The surface our binder covers is a stretch of beta strand, flanked by a second strand and by a helix bearing hydrophobic side chains. It belongs to an immunity protein 52 domain-containing protein from Herbaspirillum.

Here is the target: MRHLLFSTESPTNSTFSLEWSKVPALAEKKSVVRLIESLLPIWPAPFVSVSEARYEAIHKVFDDRPGVGWMLYLPRTINTQQVPEAQELIAVHDKDGGQQGTIIVSIRDEPFSVDNEEHIKVAASIEMRLVEHDLLPRYSDL

And here is our starting minibinder, 66 residues long: MAEPEYTVTDDPDAQEVLMVAKFTAAMRAAMLEELRKVAREAGLTDPANLQYTIDDDGNLRVRFVP

Folding the sequences together gives this model.
Amino acid sequence: MRHLLFSTESPTNSTFSLEWSKVPALAEKKSVVRLIESLLPIWPAPFVSVSEARYEAIHKVFDDRPGVGWMLYLPRTINTQQVPEAQELIAVHDKDGGQQGTIIVSIRDEPFSVDNEEHIKVAASIEMRLVEHDLLPRYSDL
Amino acid sequence: MAEPEYTVTDDPDAQEVLMVAKFTAAMRAAMLEELRKVAREAGLTDPANLQYTIDDDGNLRVRFVP
């Protein structure tokens, strides 16, 4: 019956998570950026966050939205004027060369640490700026 | 639409990549193959260095274990 088919055709989101610790090759910003870039063609996600679990649990500003942590990918073009607190903005391009989105990097010159209060302040300020510009999605809107 | 659920890992300081999207069996297989390549490039060459689960809702959780 068509009514059953329509109910089963509703999209449901699933999650993917990758977790690691004490992997020196993945402590470098550029290696994590390349990781995100390699996964997006396989799974074009509405966001990709890179953070420590504690940041997401107790430090992010908005409980109902993804946090920035170390990095947040959004499928939007984002510039410095919109998010001046971001220490780096990296364009991600699709197969056709158009911009697919932006990786927002909170801390450029070392790995993000949830034990560093300055890192937390930078990440939090970016989250507030993104909401100000209506760029940070709610989970309920995804 | 239900909000994604997050759990604190055994190591709360572990770095985590989180993606939320519609997920098919083919996409899960492709993700795992790519992650095996990433693990090898990071020096994690033992098959046991990559562990994963897929639950009934299709959520894929991968852990690199050095």

The binder's first and third strands pair with either side of the target's S14 to W20 stretch, while its helix lies against target L35, L39, I42 and W43. Every structure and outcome here is computed, with nothing measured at the bench.

We begin with P66M, at the binder's C-terminus, where proline only grazes target S21, K22 and V23. Compared with the start, this replacement is predicted to preserve affinity. Methionine grazes the same residues, and binder L44 loses its contact with target V23. The terminus probably contributes little either way, and we keep proline.

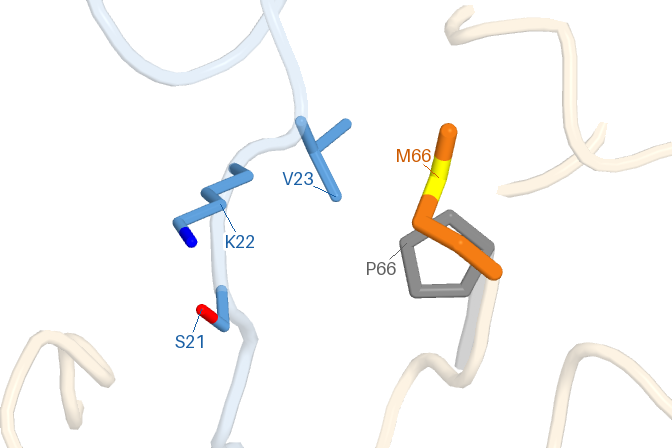
P66M beside target S21, K22 and V23, with the old side chain gray, the new one orange and target residues blue. Dashes in these pictures mark polar contacts in a single prediction; only those that persist from model to model count as bonds in the text.

Next is V20L, in the first strand, where valine rests against target T15 and F47. With this replacement, predicted affinity rises. The binder shifts, leucine reaches target P11, and binder L35 meets target L39. The longer side chain may favor a better seating of the whole binder. V20L becomes the running best.

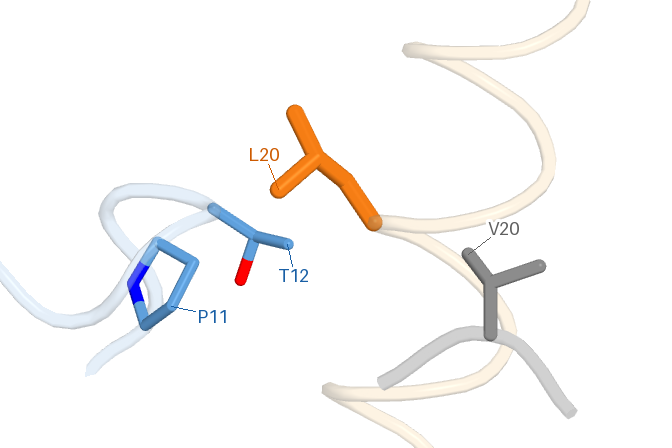
V20L near target P11 and T12, with the old binder laid onto the new pose.

On the same strand comes L18V, at a leucine with no steady target contact in the running best. The computed comparison reads: worse. Valine's backbone hydrogen-bonds to target S49, and the binder's N-terminal loop finds target Y139 and E56. But the pose moves and the recently gained contacts with target P11 and L39 go, which may be the greater cost. Leucine stays.

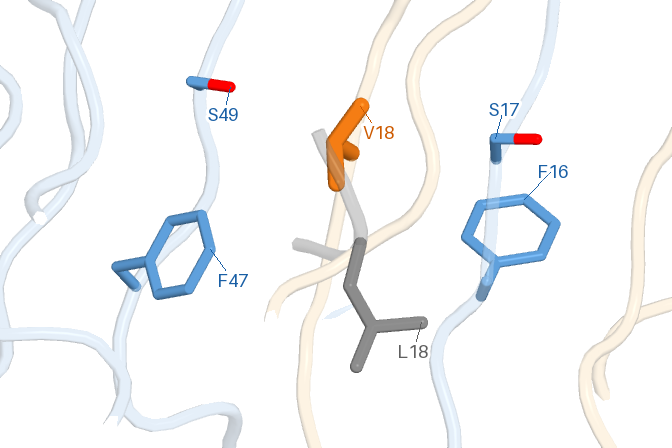
L18V near target F16, S17, F47 and S49, with the old binder laid onto the new pose.

N59H takes us to the third strand, where asparagine hydrogen-bonds to target T15 and its backbone. We examine predicted binding and find parity with the running best. Histidine keeps those bonds and leans on target S14 and T15, so it apparently does the same job. We retain asparagine.

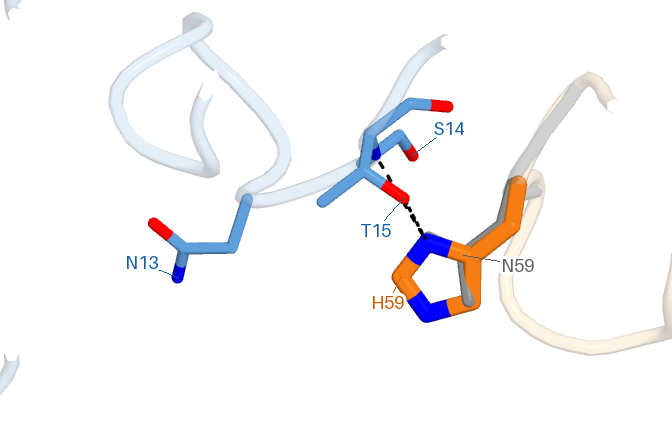
N59H beside target N13, S14 and T15.

Now M31R, in the helix, where methionine nestles among target F16, L39, I42 and W43. So here's the deal: this variant is predicted to bind far worse. It yields no reliable pose, so we cannot describe new contacts. Presumably a charged group is too costly to bury in that oily pocket. We keep methionine.

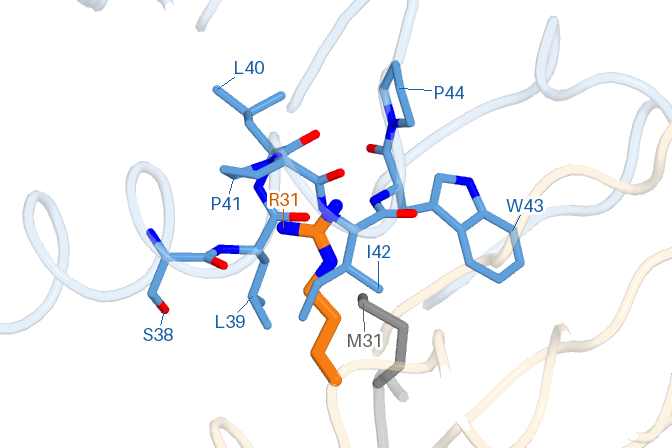
M31R laid onto the earlier design's pose, near target L39, I42 and W43.

A turn along the helix is E34I, where glutamate lies against target L39 and I42. Compared with the running best, it is predicted to reduce affinity. Isoleucine touches both, plus target S38, and contacts form earlier in the binder chain, but binder L35 and V38 lose theirs with the target helix. A branched side chain may disturb how the helices meet. Glutamate stays.

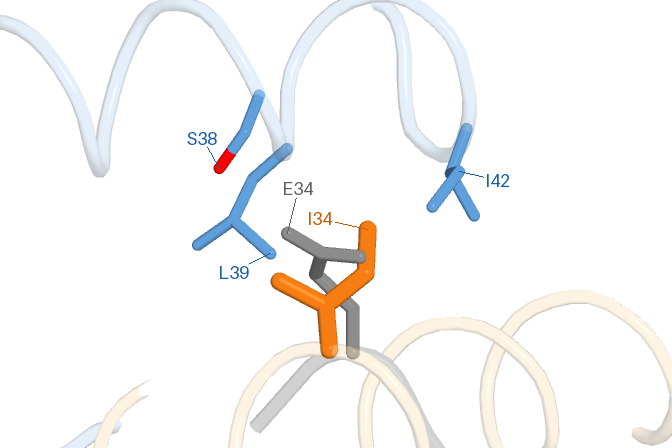
E34I against target S38, L39 and I42.

A14G changes a loop alanine, just before the first strand, that has no lasting target contact. Here modelled affinity falls. Glycine only brushes the target around W20 and E52. The pose shifts, binder E34 gains a hydrogen bond to target S38, and binder L20 leaves target P11. Added loop flexibility is a possible cause, and we keep alanine.

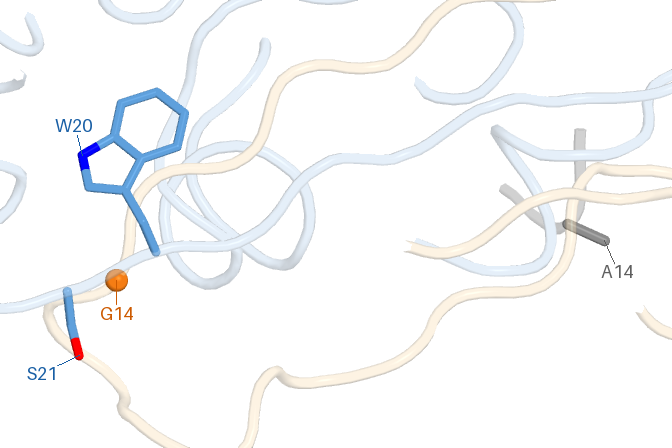
A14G near target W20 and S21, with the old binder laid onto the new pose.

Consider V62M. This third-strand valine sits against target F16 and L18, its backbone paired with target S17 and E19. The prediction against the running best: weaker binding. Methionine keeps all of that, and the binder helix even adds contacts, so the contacts don't explain the loss. We stay with valine.

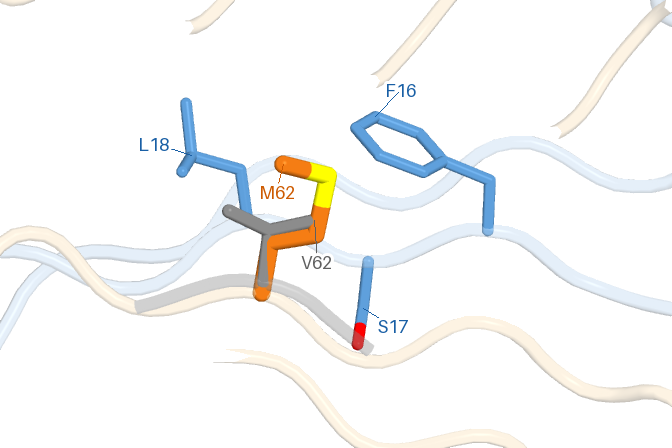
V62M against target F16, S17 and L18.

Next door, R63K replaces an arginine lying against target E19. When we look at computed binding, the result is a tie. Lysine touches the same glutamate, and one long, positive side chain plausibly substitutes for another. Arginine remains.

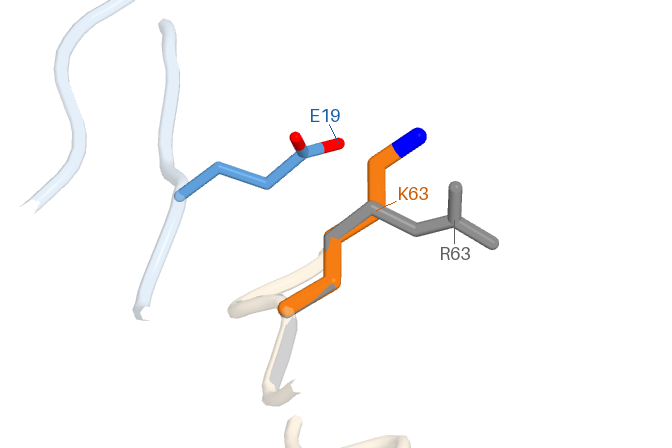
R63K beside target E19.

Back in the helix, M27D replaces a methionine that rests on target W43. The story here is that predicted binding weakens. Aspartate still touches the tryptophan, but the binder shifts. It gains contacts with target R54 and W20, while binder L20, M31 and L35 lose target P11, W43 and L39, respectively. A short carboxylate is probably a poor partner for the aromatic ring, so methionine stays.

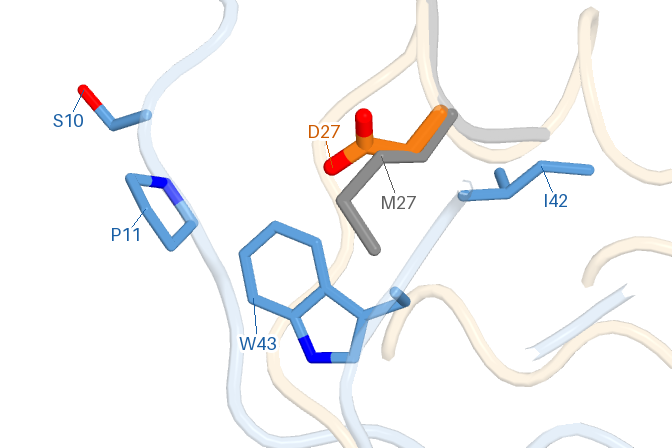
M27D near target S10, P11, I42 and W43.

M31S returns us to the methionine surrounded by target F16, L39, I42 and W43. Relative to the running best, it is predicted to reduce affinity sharply. Serine reaches only F16, and binder L35 trades target L39 for target L18. With arginine also faring badly, the likely lesson is that this pocket needs nonpolar bulk. Again we keep methionine.

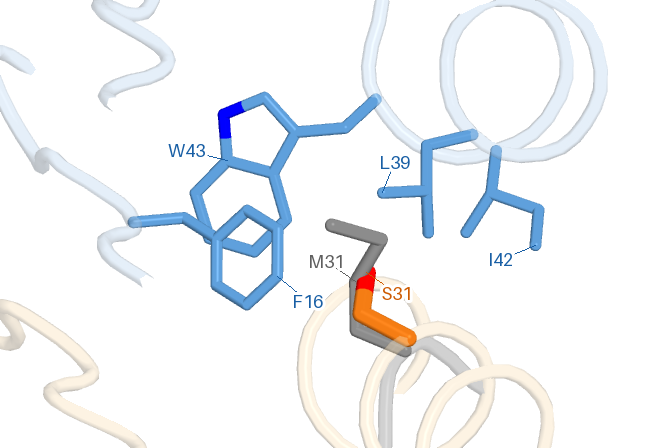
M31S among target F16, L39, I42 and W43.

This round brings A21G, at a first-strand alanine without a steady target contact in the running best. We remove that methyl group, and expected affinity rises. The pose shifts, glycine's backbone bonds to target S14, and binder D13 forms a salt bridge with target R54, though it also nears the like-charged E52 and D115. Some packing with target P11, L39 and W43 is lost. Alanine made that same backbone bond in the starting design, so glycine may simply ease it now that leucine is next door. We carry A21G forward with V20L.

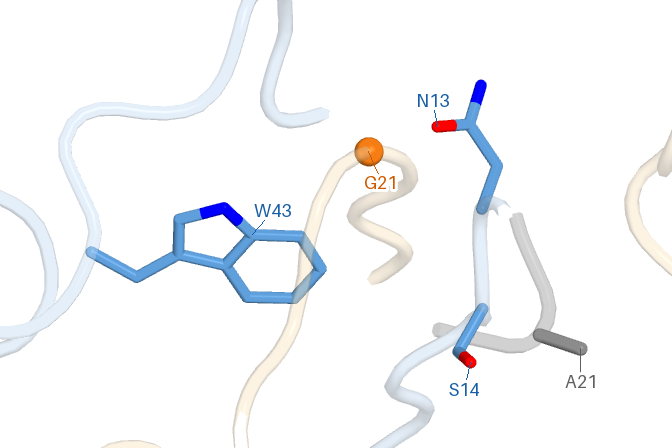
A21G near target N13, S14 and W43, with the old binder laid onto the new pose.

Then E16R. This first-strand glutamate touches target S17 and the like-charged E19, and pairs its backbone with target S51. Set against the running best, predicted binding is equivalent. Arginine keeps those contacts and removes the apparent repulsion, but binder R63 loses its contact with target E19, perhaps cancelling any benefit. Glutamate stays.

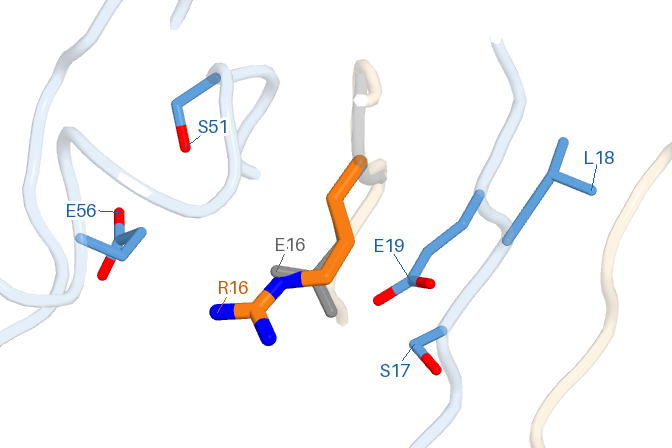
E16R near target S17, E19 and S51.

V8P sits in the N-terminal loop, where valine makes no consistent target contact. Checking modelled binding, we find a gain over the running best. Proline only skims target E19, but binder Y6 now hydrogen-bonds to it. Proline restricts the backbone and may hold the loop in a useful shape. V8P joins the running best.

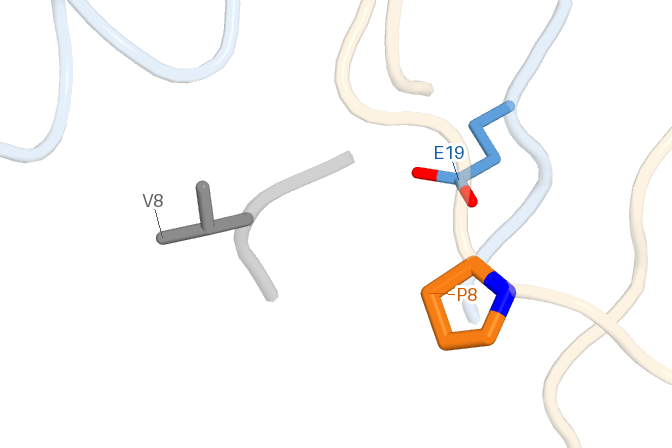
V8P near target E19, with the old binder laid onto the new pose.

With L44E we replace a loop leucine that leans on target V23. How does it do? It is predicted to bind worse. Glutamate hardly reaches that valine, and binder P66 loses its hold on it too. A charge probably suits this small hydrophobic patch poorly, and we keep leucine.

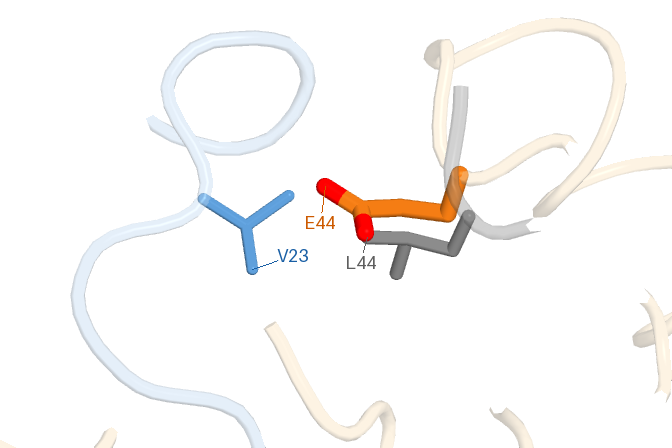
L44E beside target V23.

R63N revisits the third-strand arginine alongside target E19. Compared with the running best, it is predicted to reduce affinity. Asparagine still touches the glutamate, while binder P12 loses contact with target R54. Since lysine was tolerated, length, positive charge or both seem to matter. Arginine stays.

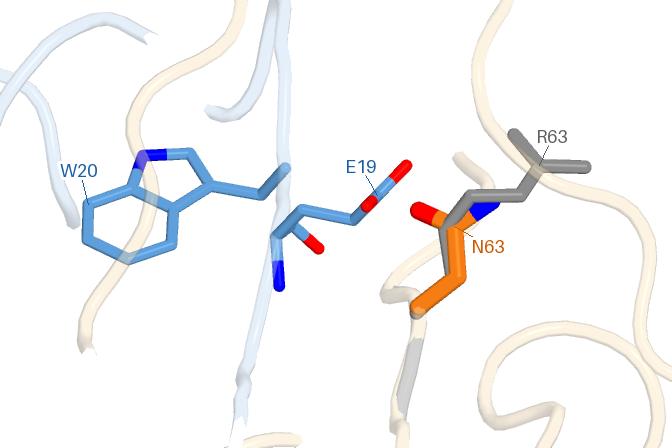
R63N near target E19 and W20.

The best design overall therefore carries V8P, V20L and A21G. Its modelled interface is confident, and it is predicted to bind far better than the start.

Here is its sequence: MAEPEYTPTDDPDAQEVLMLGKFTAAMRAAMLEELRKVAREAGLTDPANLQYTIDDDGNLRVRFVP

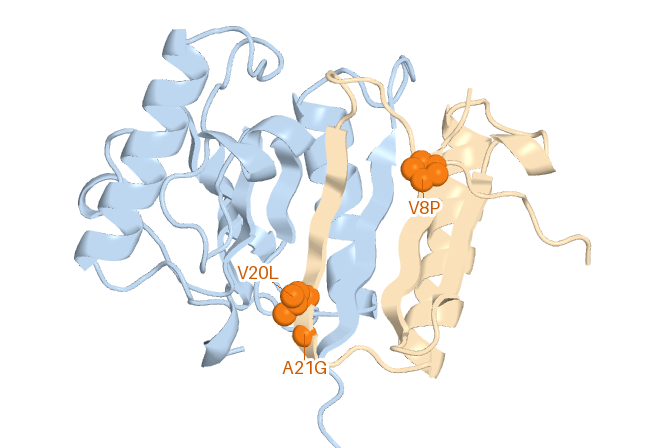
The final complex, with the target pale blue, the binder pale orange and the side chains that differ from the start as orange spheres.

So what does this target want from a binder? The predictions favor backbone pairing on both sides of target S14 to W20, supplied by binder residues 15 to 21 and 60 to 64. Around that pairing, binder M19, F23 and F64 cover hydrophobic surface, though we never varied them. The strongest signal is at binder position 31, where the predictions favor a large nonpolar side chain facing target F16, L39 and I42. They also favor methionine at 27 against target W43, leucine at 44 against target V23, a hydrogen-bonding residue at 59 beside target T15, and a long positive one at 63 beside target E19.

For finer adjustments to the binder, they favor leucine at 20, which ends up against target T15, F47 and L142, along with glycine at 21 and proline at 8. They argue against charged or small polar residues on the hydrophobic patches, and against methionine at 62 or isoleucine at 34. And they counsel care where a residue seems idle: valine at 18 and glycine at 14 each move the whole binder and lower its predicted affinity.